User: The target is small ribosomal subunit protein bS16 from Yersinia pseudotuberculosis serotype I.

Target sequence: MVTIRLARGGAKKRPFYQVVVTDSRNARDGRFIERVGFFNPIASGQAEALRLDLDRIEHWIGLGATVSDRVSVLIKDAKKAA

Starting antibody Fv, numbered sequentially along each chain: VH: EVQLVQSGAEVKKPGSSVKVSCKASGGSFSLVIFSWVRQAPGQGLEWMGAILPGEDETNYAQKFQGRVTITADESTSTAYMELSSLRSEDTAVYYCARGIIGRPNILYWGQGTLVTVSS VL: NFMLTQPHSVSESPGKTVTISCTRSSGNIGSDYVQWYQQRPGSAPTTVIYEHNKRPSGVPDRFSGSIDSSSNSASLTISGLKTEDEADYYCQSFDGETGEVIFGGGTKLTVL

This is the structural model for those sequences.
């Protein structure tokens, strides 16, 4: 099953998330098919807080990928801001 | 619009614990940072710690490490701060504050909760 | 952690301009975003400046923020002072190493 989900990165106490397309059979940390964005909930420096490649996300959904609840929240927010 | 409503004032004895609640409305509850900040009478703002609900990532100020516990309940959209081993110098107004997705540095603040520690 | 140092108090007449400084003790002021909060007596703080120099919706444009790398400081400038601007003002930044939030000591603004 192909899923679009958050992958935890960043440092301890400084979470940073990549938005990744994964296969559930290989859904361990560091294994993914494609990175389609990022989410920085802290964004304390010069970094951008949220970026999604909506075209790539729609492509994978069209191929039958499921979207995690957390990524669904981010997509909704990104579309509201556009 | 984002609103934070905190629980009511409390009077506590030294050595006890207090748990303050912060109910959020208007916007997503998960994936935003909730911070707890206190202010002793006549003094400045002091950050205690924060949580990222949904991921349950916490970070505590060194001063409060071991005495503070910050939690969140997504089902009720409520963040909590518990401070244990209370002392008279813990008398303060306790605020919760949160950002928004995409603009985490704009903080919205609760009304504050007065906690008085006296014998 | 670094410290953010603010003057204890400032005063100025209505209609004039005031600047409140916020000096970072170590590291670079530009490395971590600076926010400014206004707190009127008996009230919760509100954000007047975020990310060094941006205003939230509803904050008048007479409030402005800046940073200066040479003095390692941030500044809040309030022009056209009004009596309702009388409040405590706090700067805030982040320690990028620990993830901790750092507040300045606060400045009491009196409008005479």
């Amino acid at each position: 099953m192909v899923t679009i989900r958050l992958a935890r990165g960043g440092a301890k106490k400084r979470p940073f998330y990549q938005v990744v397309v994964t296969d559930s059979r290989n859904a361990r940390d560091g294994r993914f098919i494609e990175r389609v964005g990022f989410f920085n909930p802290i964004a304390s420096g010069q970094a951008e807080a949220l970026r999604l490649d909506l075209d790539r996300i729609e492509h994978w959904i069209g191929l039958g990928a499921t979207v995690s609840d957390r990524v669904s929240v981010l997509i909704k927010d990104a579309k509201k801001a556009a | 619009e984002v609103q934070l409503v905190q629980s009511g004032a409390e009077v506590k004895k030294p050595g006890s614990s207090v748990k303050v609640s912060c109910k959020a409305s208007g916007g997503s509850f998960s994936l935003v940072i909730f911070s707890w900040v206190r202010q002793a009478p006549g003094q400045g703002l002091e950050w205690m710690g924060a949580i990222l609900p949904g991921e349950d990532e916490t970070n505590y100020a060194q001063k409060f490490q071991g005495r503070v516990t910050i939690t969140a309940d997504e089902s009720t959209s409520t963040a909590y701060m518990e401070l244990s081993s209370l002392r008279s110098e813990d008398t303060a107004v306790y605020y919760c504050a949160r950002g928004i997705i995409g603009r985490p540095n704009i903080l919205y603040w609760g009304q504050g909760t007065l906690v008085t520690v006296s014998s | 952690n670094f410290m953010l140092t603010q003057p204890h108090s400032v005063s100025e007449s209505p209609g004039k301009t005031v600047t409140i400084s916020c000096t970072r003790s170590s590291g670079n002021i530009g490395s971590d975003y600076v926010q400014w909060y206004q707190q009127r007596p008996g009230s919760a703080p509100t954000t007047v400046i975020y990310e060094h120099n941006k205003r939230p919706s509803g904050v008048p444009d007479r409030f402005s923020g800046s940073i200066d790398s040479s003095s390692n400081s941030a500044s809040l400038t309030i022009s056209g002072l009004k009596t309702e601007d009388e409040a405590d003002y706090y700067c805030q930044s982040f320690d990028g190493e620990t993830g901790e939030v750092i507040f300045g000591g606060g400045t009491k603004l009196t409008v005479l």

Expert: All structures and binding effects here are predictions, not measurements, and may be mistaken.

User: With H: and L: marking the heavy and light chains, and target residues unprefixed, what does H:N59->W + L:T98->W do?

Expert: H:N59 in CDR-H2 rests against K13, which L:T98 in CDR-L3 only grazes. The design scores level with the start, which remains the incumbent. H:W59 hydrogen-bonds to the K13 backbone and lies against K13, P15 and I42, while L:W98 finds no lasting partner. The added contacts bring no net predicted gain, and the effects of the two substitutions cannot be separated.

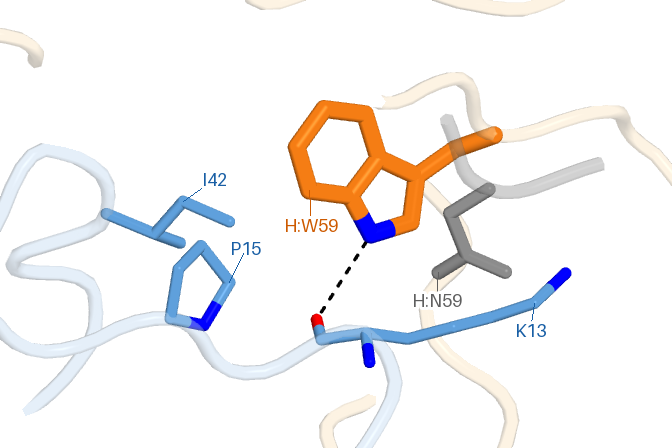
H:N59->W is shown near K13, P15 and I42, with the old side chain gray, the new one orange and target residues blue. Here and below, any dashes link polar atoms that lie close in one sampled model; the text follows the consensus of the predictions, so the two can differ.

User: What about H:N105->Y?

Expert: H:N105 in CDR-H3 hydrogen-bonds to the backbone of A43. The design is predicted to bind better and becomes the incumbent. The tyrosine gives up that bond and makes no stable contact with the target, so the contacts do not explain the gain.

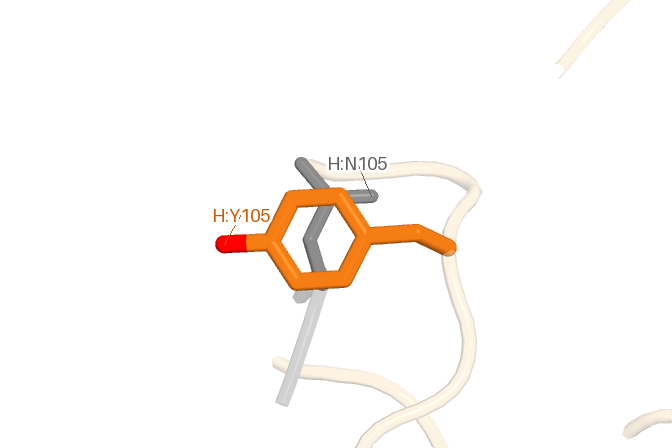
H:N105->Y is shown with the old binder laid onto the new pose and no target residue close enough to draw.

User: How does L:D32->N fare?

Expert: L:D32 in CDR-L1 brushes S44 and G45. This design scores slightly below the incumbent and is set aside. The asparagine settles against S44, while H:L52 loses contact with Y17. That distant loss may offset the local gain.

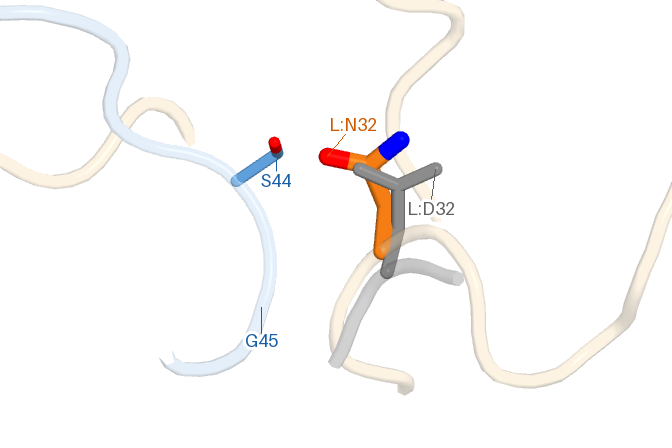
L:D32->N is shown beside S44 and G45.

User: And H:E55->M + L:G96->D?

Expert: H:E55 in CDR-H2 lies against Y17 and forms a salt bridge with R70, while L:G96 in CDR-L3 scarcely reaches R14. The calculation favors the pair, and both substitutions carry forward. H:M55 nestles against target L6, Y17 and R70. L:D96 hydrogen-bonds to S44 and, through its backbone, to R14, although H:L52 loses its Y17 contact. A flexible, uncharged side chain may suit the partly nonpolar patch around Y17 better than a carboxylate does, but this design isolates neither substitution.

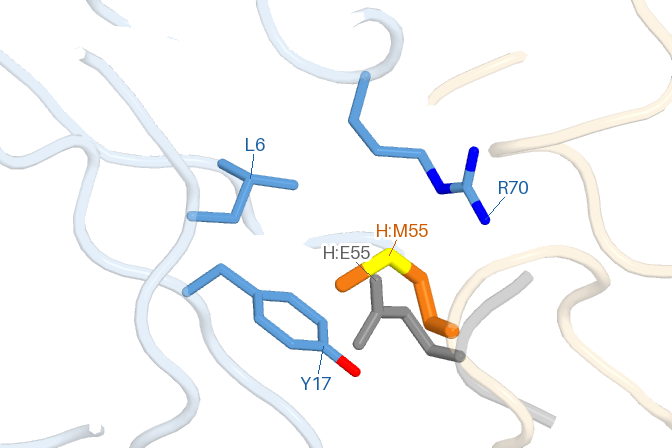
H:E55->M is shown with target L6, Y17 and R70.

User: What happens with H:N59->W + L:S31->Q?

Expert: In the incumbent, H:N59 only skims K13, and L:S31 in CDR-L1 skims S44 and G45. The design scores above the incumbent and replaces it. H:W59 again covers K13, P15 and I42 and bonds to the K13 backbone, and the H:T58 backbone now bonds to K13 too. L:Q31 remains as peripheral as the serine.

The broad indole ring is a plausible source of the gain. However, the same tryptophan brings no benefit in the earlier pairing, so its partner substitution or the surrounding sequence probably matters.

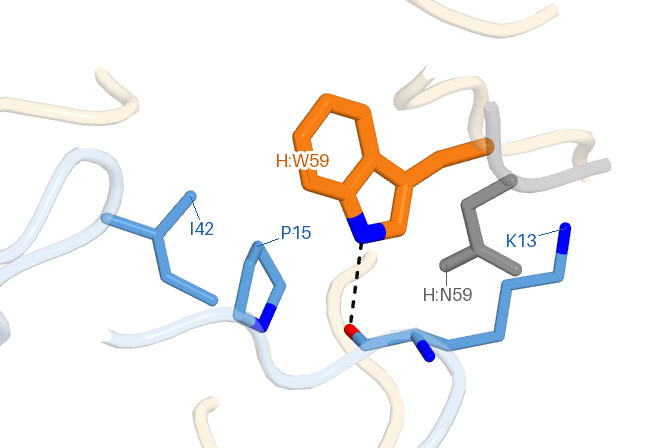
H:N59->W is shown with K13, P15 and I42.

User: What does H:M55->Q do?

Expert: H:M55 sits against Y17 and R70. Predicted binding is essentially unchanged, so methionine stays. Glutamine keeps the Y17 contact and hydrogen-bonds to R70. Elsewhere, contacts trade places: L:Y33 gains a bond to Q46, for example, while H:E57 loses its bond to Y17. The position seems to accept a neutral polar side chain as readily as a nonpolar one.

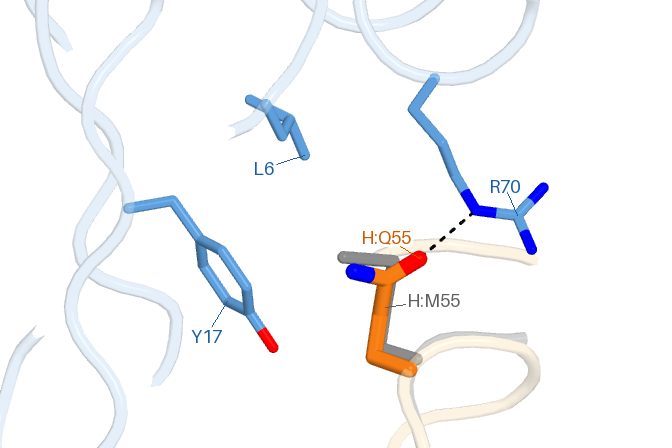
H:M55->Q is shown with target L6, Y17 and R70.

User: How about H:L52->Y + L:F94->N?

Expert: H:L52 in CDR-H2 leans on P41, and L:F94 in CDR-L3 lightly touches I42. The design is predicted to bind far worse, and the incumbent stands. The complex cannot be modelled reliably, so the new contacts are unknown. Tyrosine might crowd the space beside P41, or losing phenylalanine might remove support for the binding loops, but both ideas are conjecture.

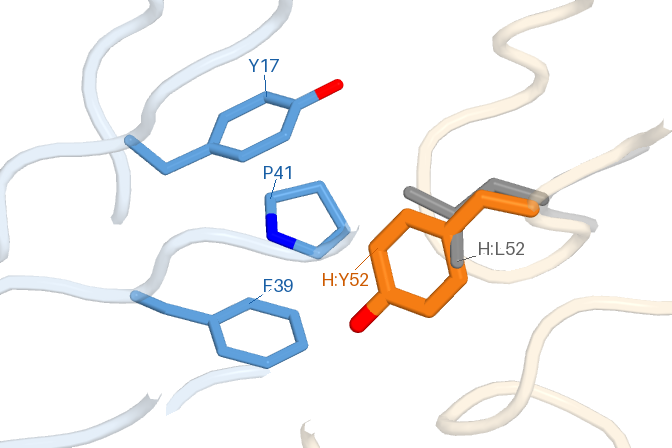
H:L52->Y is shown with Y17, F39 and P41.

User: What comes of H:I33->Y + H:P104->M?

Expert: H:I33 in CDR-H1 grazes P41 and I42, and H:P104 in CDR-H3 rests on I42. The calculation strongly disfavors the pair, so neither is kept. Methionine still reaches I42, but tyrosine has no persistent target contact. The backbone bond between H:G102 and A43 disappears, as do the H:T58 bond to K13 and the packing of H:W59 against it. Extra bulk or the loss of proline's rigidity may shift the loops.

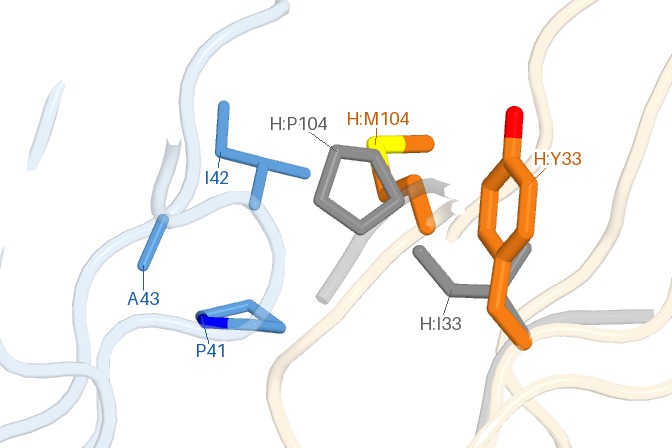
H:I33->Y + H:P104->M is shown with P41, I42 and A43.

User: And H:P104->W + L:F94->W?

Expert: Both original residues meet I42, H:P104 closely and L:F94 only marginally. This design scores below the incumbent and is dropped. H:W104 keeps the I42 contact, while L:W94 holds nothing steadily. H:R103 exchanges its bonds to the A43 and G45 backbones for one to the S44 backbone, and H:T58 loses its bond to K13. Proline may help shape CDR-H3 for this target loop, although both of its replacements come with a second substitution.

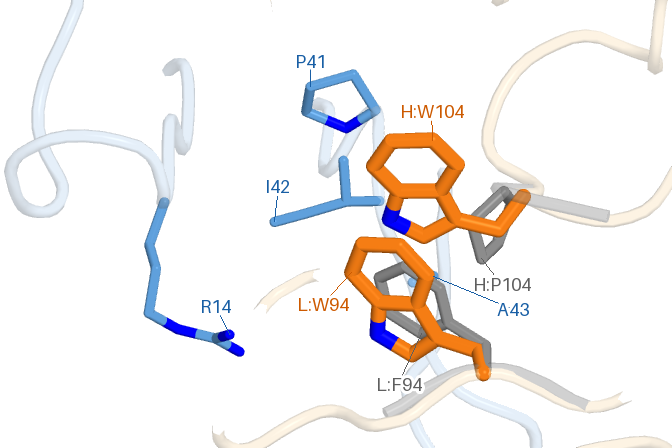
H:P104->W + L:F94->W is shown with R14, P41, I42 and A43.

User: How does H:M55->L + L:D32->N compare?

Expert: H:M55 contacts Y17 and R70, and L:D32 sits at the edge of S44 and G45. The result is a near tie, leaving the incumbent in place. Leucine fits against target L6, Y17 and R70, and L:N32 hydrogen-bonds to S44, while H:W59 loses its packing against K13 and I42. Leucine appears to be a workable alternative on this patch, with gains and losses perhaps cancelling.

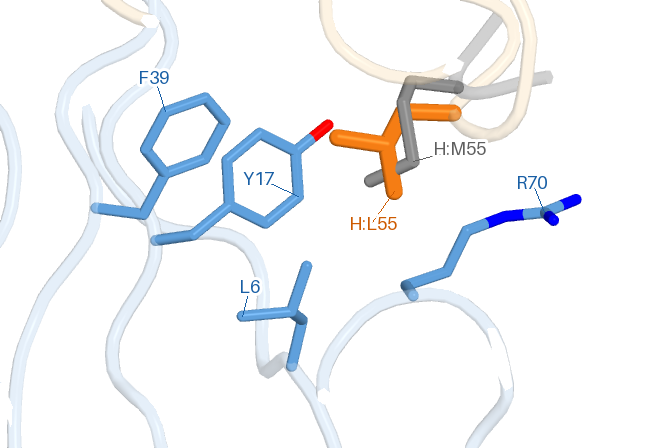
H:M55->L is shown with target L6, Y17, F39 and R70.

User: What about H:M55->F + H:E57->D?

Expert: H:M55 lies on Y17 and R70. Nearby, H:E57 forms a salt bridge with R8, touches P15 and hydrogen-bonds to Y17. The design is predicted to bind worse and is not adopted. Phenylalanine meets target L6, Y17 and R70, and aspartate keeps all the glutamate's partners, but the H:T58 bond and H:W59 packing at K13 are lost. The shorter acid may pull on CDR-H2, or the rigid ring may displace it.

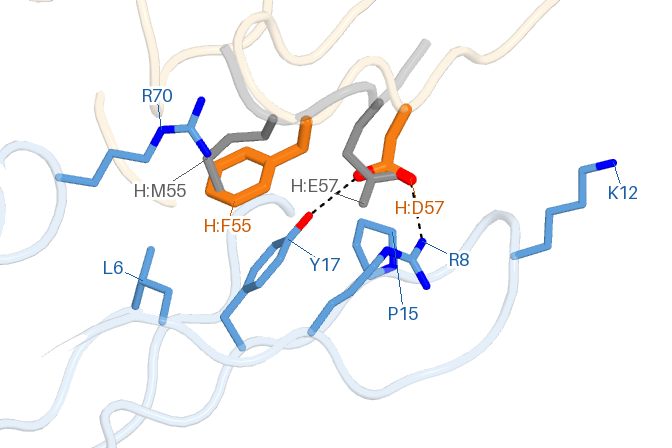
H:M55->F + H:E57->D is shown with target L6, R8, K12, P15, Y17 and R70.

User: What does L:Y33->S + L:G99->Q change?

Expert: L:Y33 in CDR-L1 covers G45 and Q46, whereas L:G99 in CDR-L3 has no regular partner. The calculation shows no clear preference, and the incumbent stays. Serine loses the tyrosine's contacts, while glutamine reaches R14. Either the ring contributes little or the new contact compensates for it.

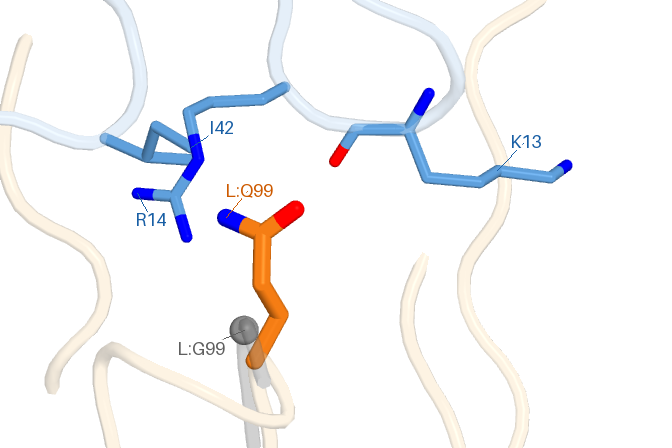
L:G99->Q is shown with K13, R14 and I42.

User: And H:D56->E + L:D96->G?

Expert: H:D56 in CDR-H2 makes no sustained target contact. L:D96 touches S44 and bonds to R14 through its backbone. The design scores about even with the incumbent, which is retained. H:E56 also stays unengaged, and glycine preserves the R14 bond, which needs no side chain. This hints that H:M55 matters more than L:D96 in their earlier joint gain. The H:T58 bond and H:W59 packing at K13 vanish here too, so their loss alone is a weak explanation for the poorer designs.

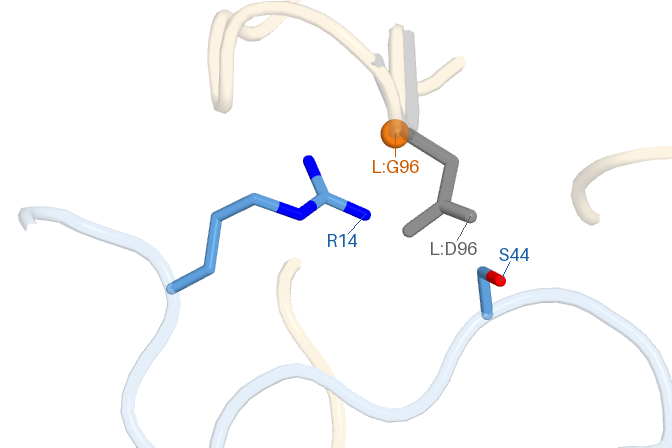
L:D96->G is shown with R14 and S44.

User: How does H:G102->T fare?

Expert: H:G102 in CDR-H3 shares a backbone-to-backbone hydrogen bond with A43. Predicted binding hardly moves, and glycine is kept. Threonine instead contacts target L50. H:R103 loses its bonds to A43 and G45, while H:P104 gains packing against P41 and A43, and H:Y105 against A43. The new packing may make up for the lost hydrogen bonds.

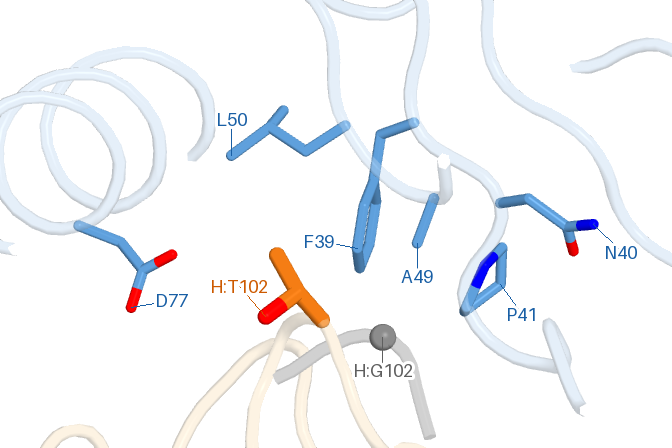
H:G102->T is shown with target F39, N40, P41, A49, L50 and D77.

User: What happens with H:I101->V + H:G102->T?

Expert: H:I101 in CDR-H3 presses against F39 and D77, and H:G102 bonds to the A43 backbone. The design scores far below the incumbent and is discarded. Threonine again meets target L50, while valine keeps D77 but no longer reaches F39. Since H:G102->T alone is neutral, the shortening of isoleucine is the likely cause, at least alongside threonine. Valine is only one carbon smaller, but nonpolar packing depends on close fit.

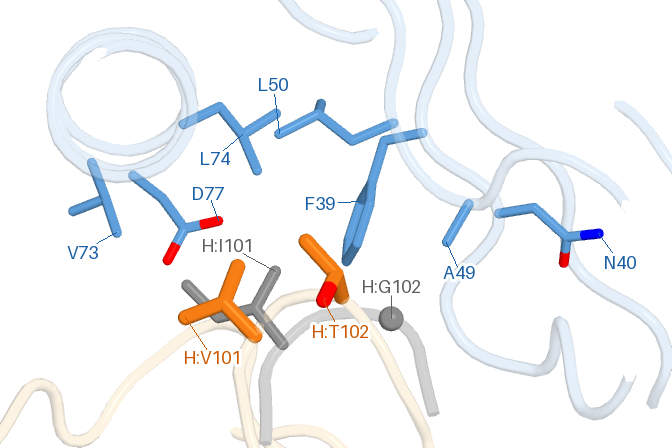
H:I101->V + H:G102->T is shown with target F39, N40, A49, L50, V73, L74 and D77.

User: Which design is best overall, and what does this target want from a binder?

Expert: The best carries H:E55->M + H:N59->W + H:N105->Y + L:S31->Q + L:G96->D. It is predicted to bind far better than the start, with a confidently modelled interface.

Its sequence: VH: EVQLVQSGAEVKKPGSSVKVSCKASGGSFSLVIFSWVRQAPGQGLEWMGAILPGMDETWYAQKFQGRVTITADESTSTAYMELSSLRSEDTAVYYCARGIIGRPYILYWGQGTLVTVSS VL: NFMLTQPHSVSESPGKTVTISCTRSSGNIGQDYVQWYQQRPGSAPTTVIYEHNKRPSGVPDRFSGSIDSSSNSASLTISGLKTEDEADYYCQSFDDETGEVIFGGGTKLTVL

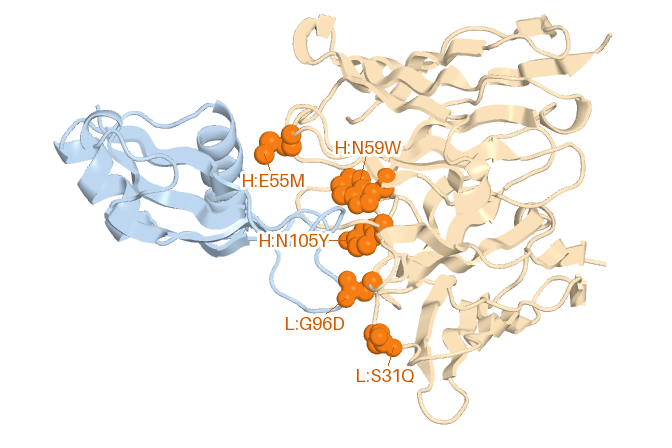
The whole final complex is shown with the target pale blue, the binder pale orange and side chains that differ from the start as orange spheres.

The predictions favor an interface carried mainly by the heavy chain. Aliphatic side chains cover F39 and its surroundings: H:L31 meets F39, R70, V73 and target L74, H:L52 meets P41, and H:I101 spans F39 and D77. Of these, the evidence for a specific size is strongest at H:I101, while H:L31 is untested.

In CDR-H2, they favor an uncharged, nonaromatic residue at H:55, where methionine, glutamine and leucine designs score alike. The best design also has glutamate at H:57 pairing with R8, and tryptophan at H:59 across K13, P15 and I42, whose benefit seems to depend on context. In CDR-H3, H:G102 and H:R103 bond to the backbone of the loop around A43, H:P104 rests on I42, and tyrosine is favored over asparagine at H:105 for reasons the contacts leave open. The light-chain contacts at L:33 and L:96 appear more forgiving.

The predictions argue against shortening H:I101. They also disfavor the paired changes that enlarge H:I33 or H:L52, replace H:P104 or L:F94, or combine an aromatic H:55 with a shorter acid at H:57, though the responsible member of each pair remains uncertain.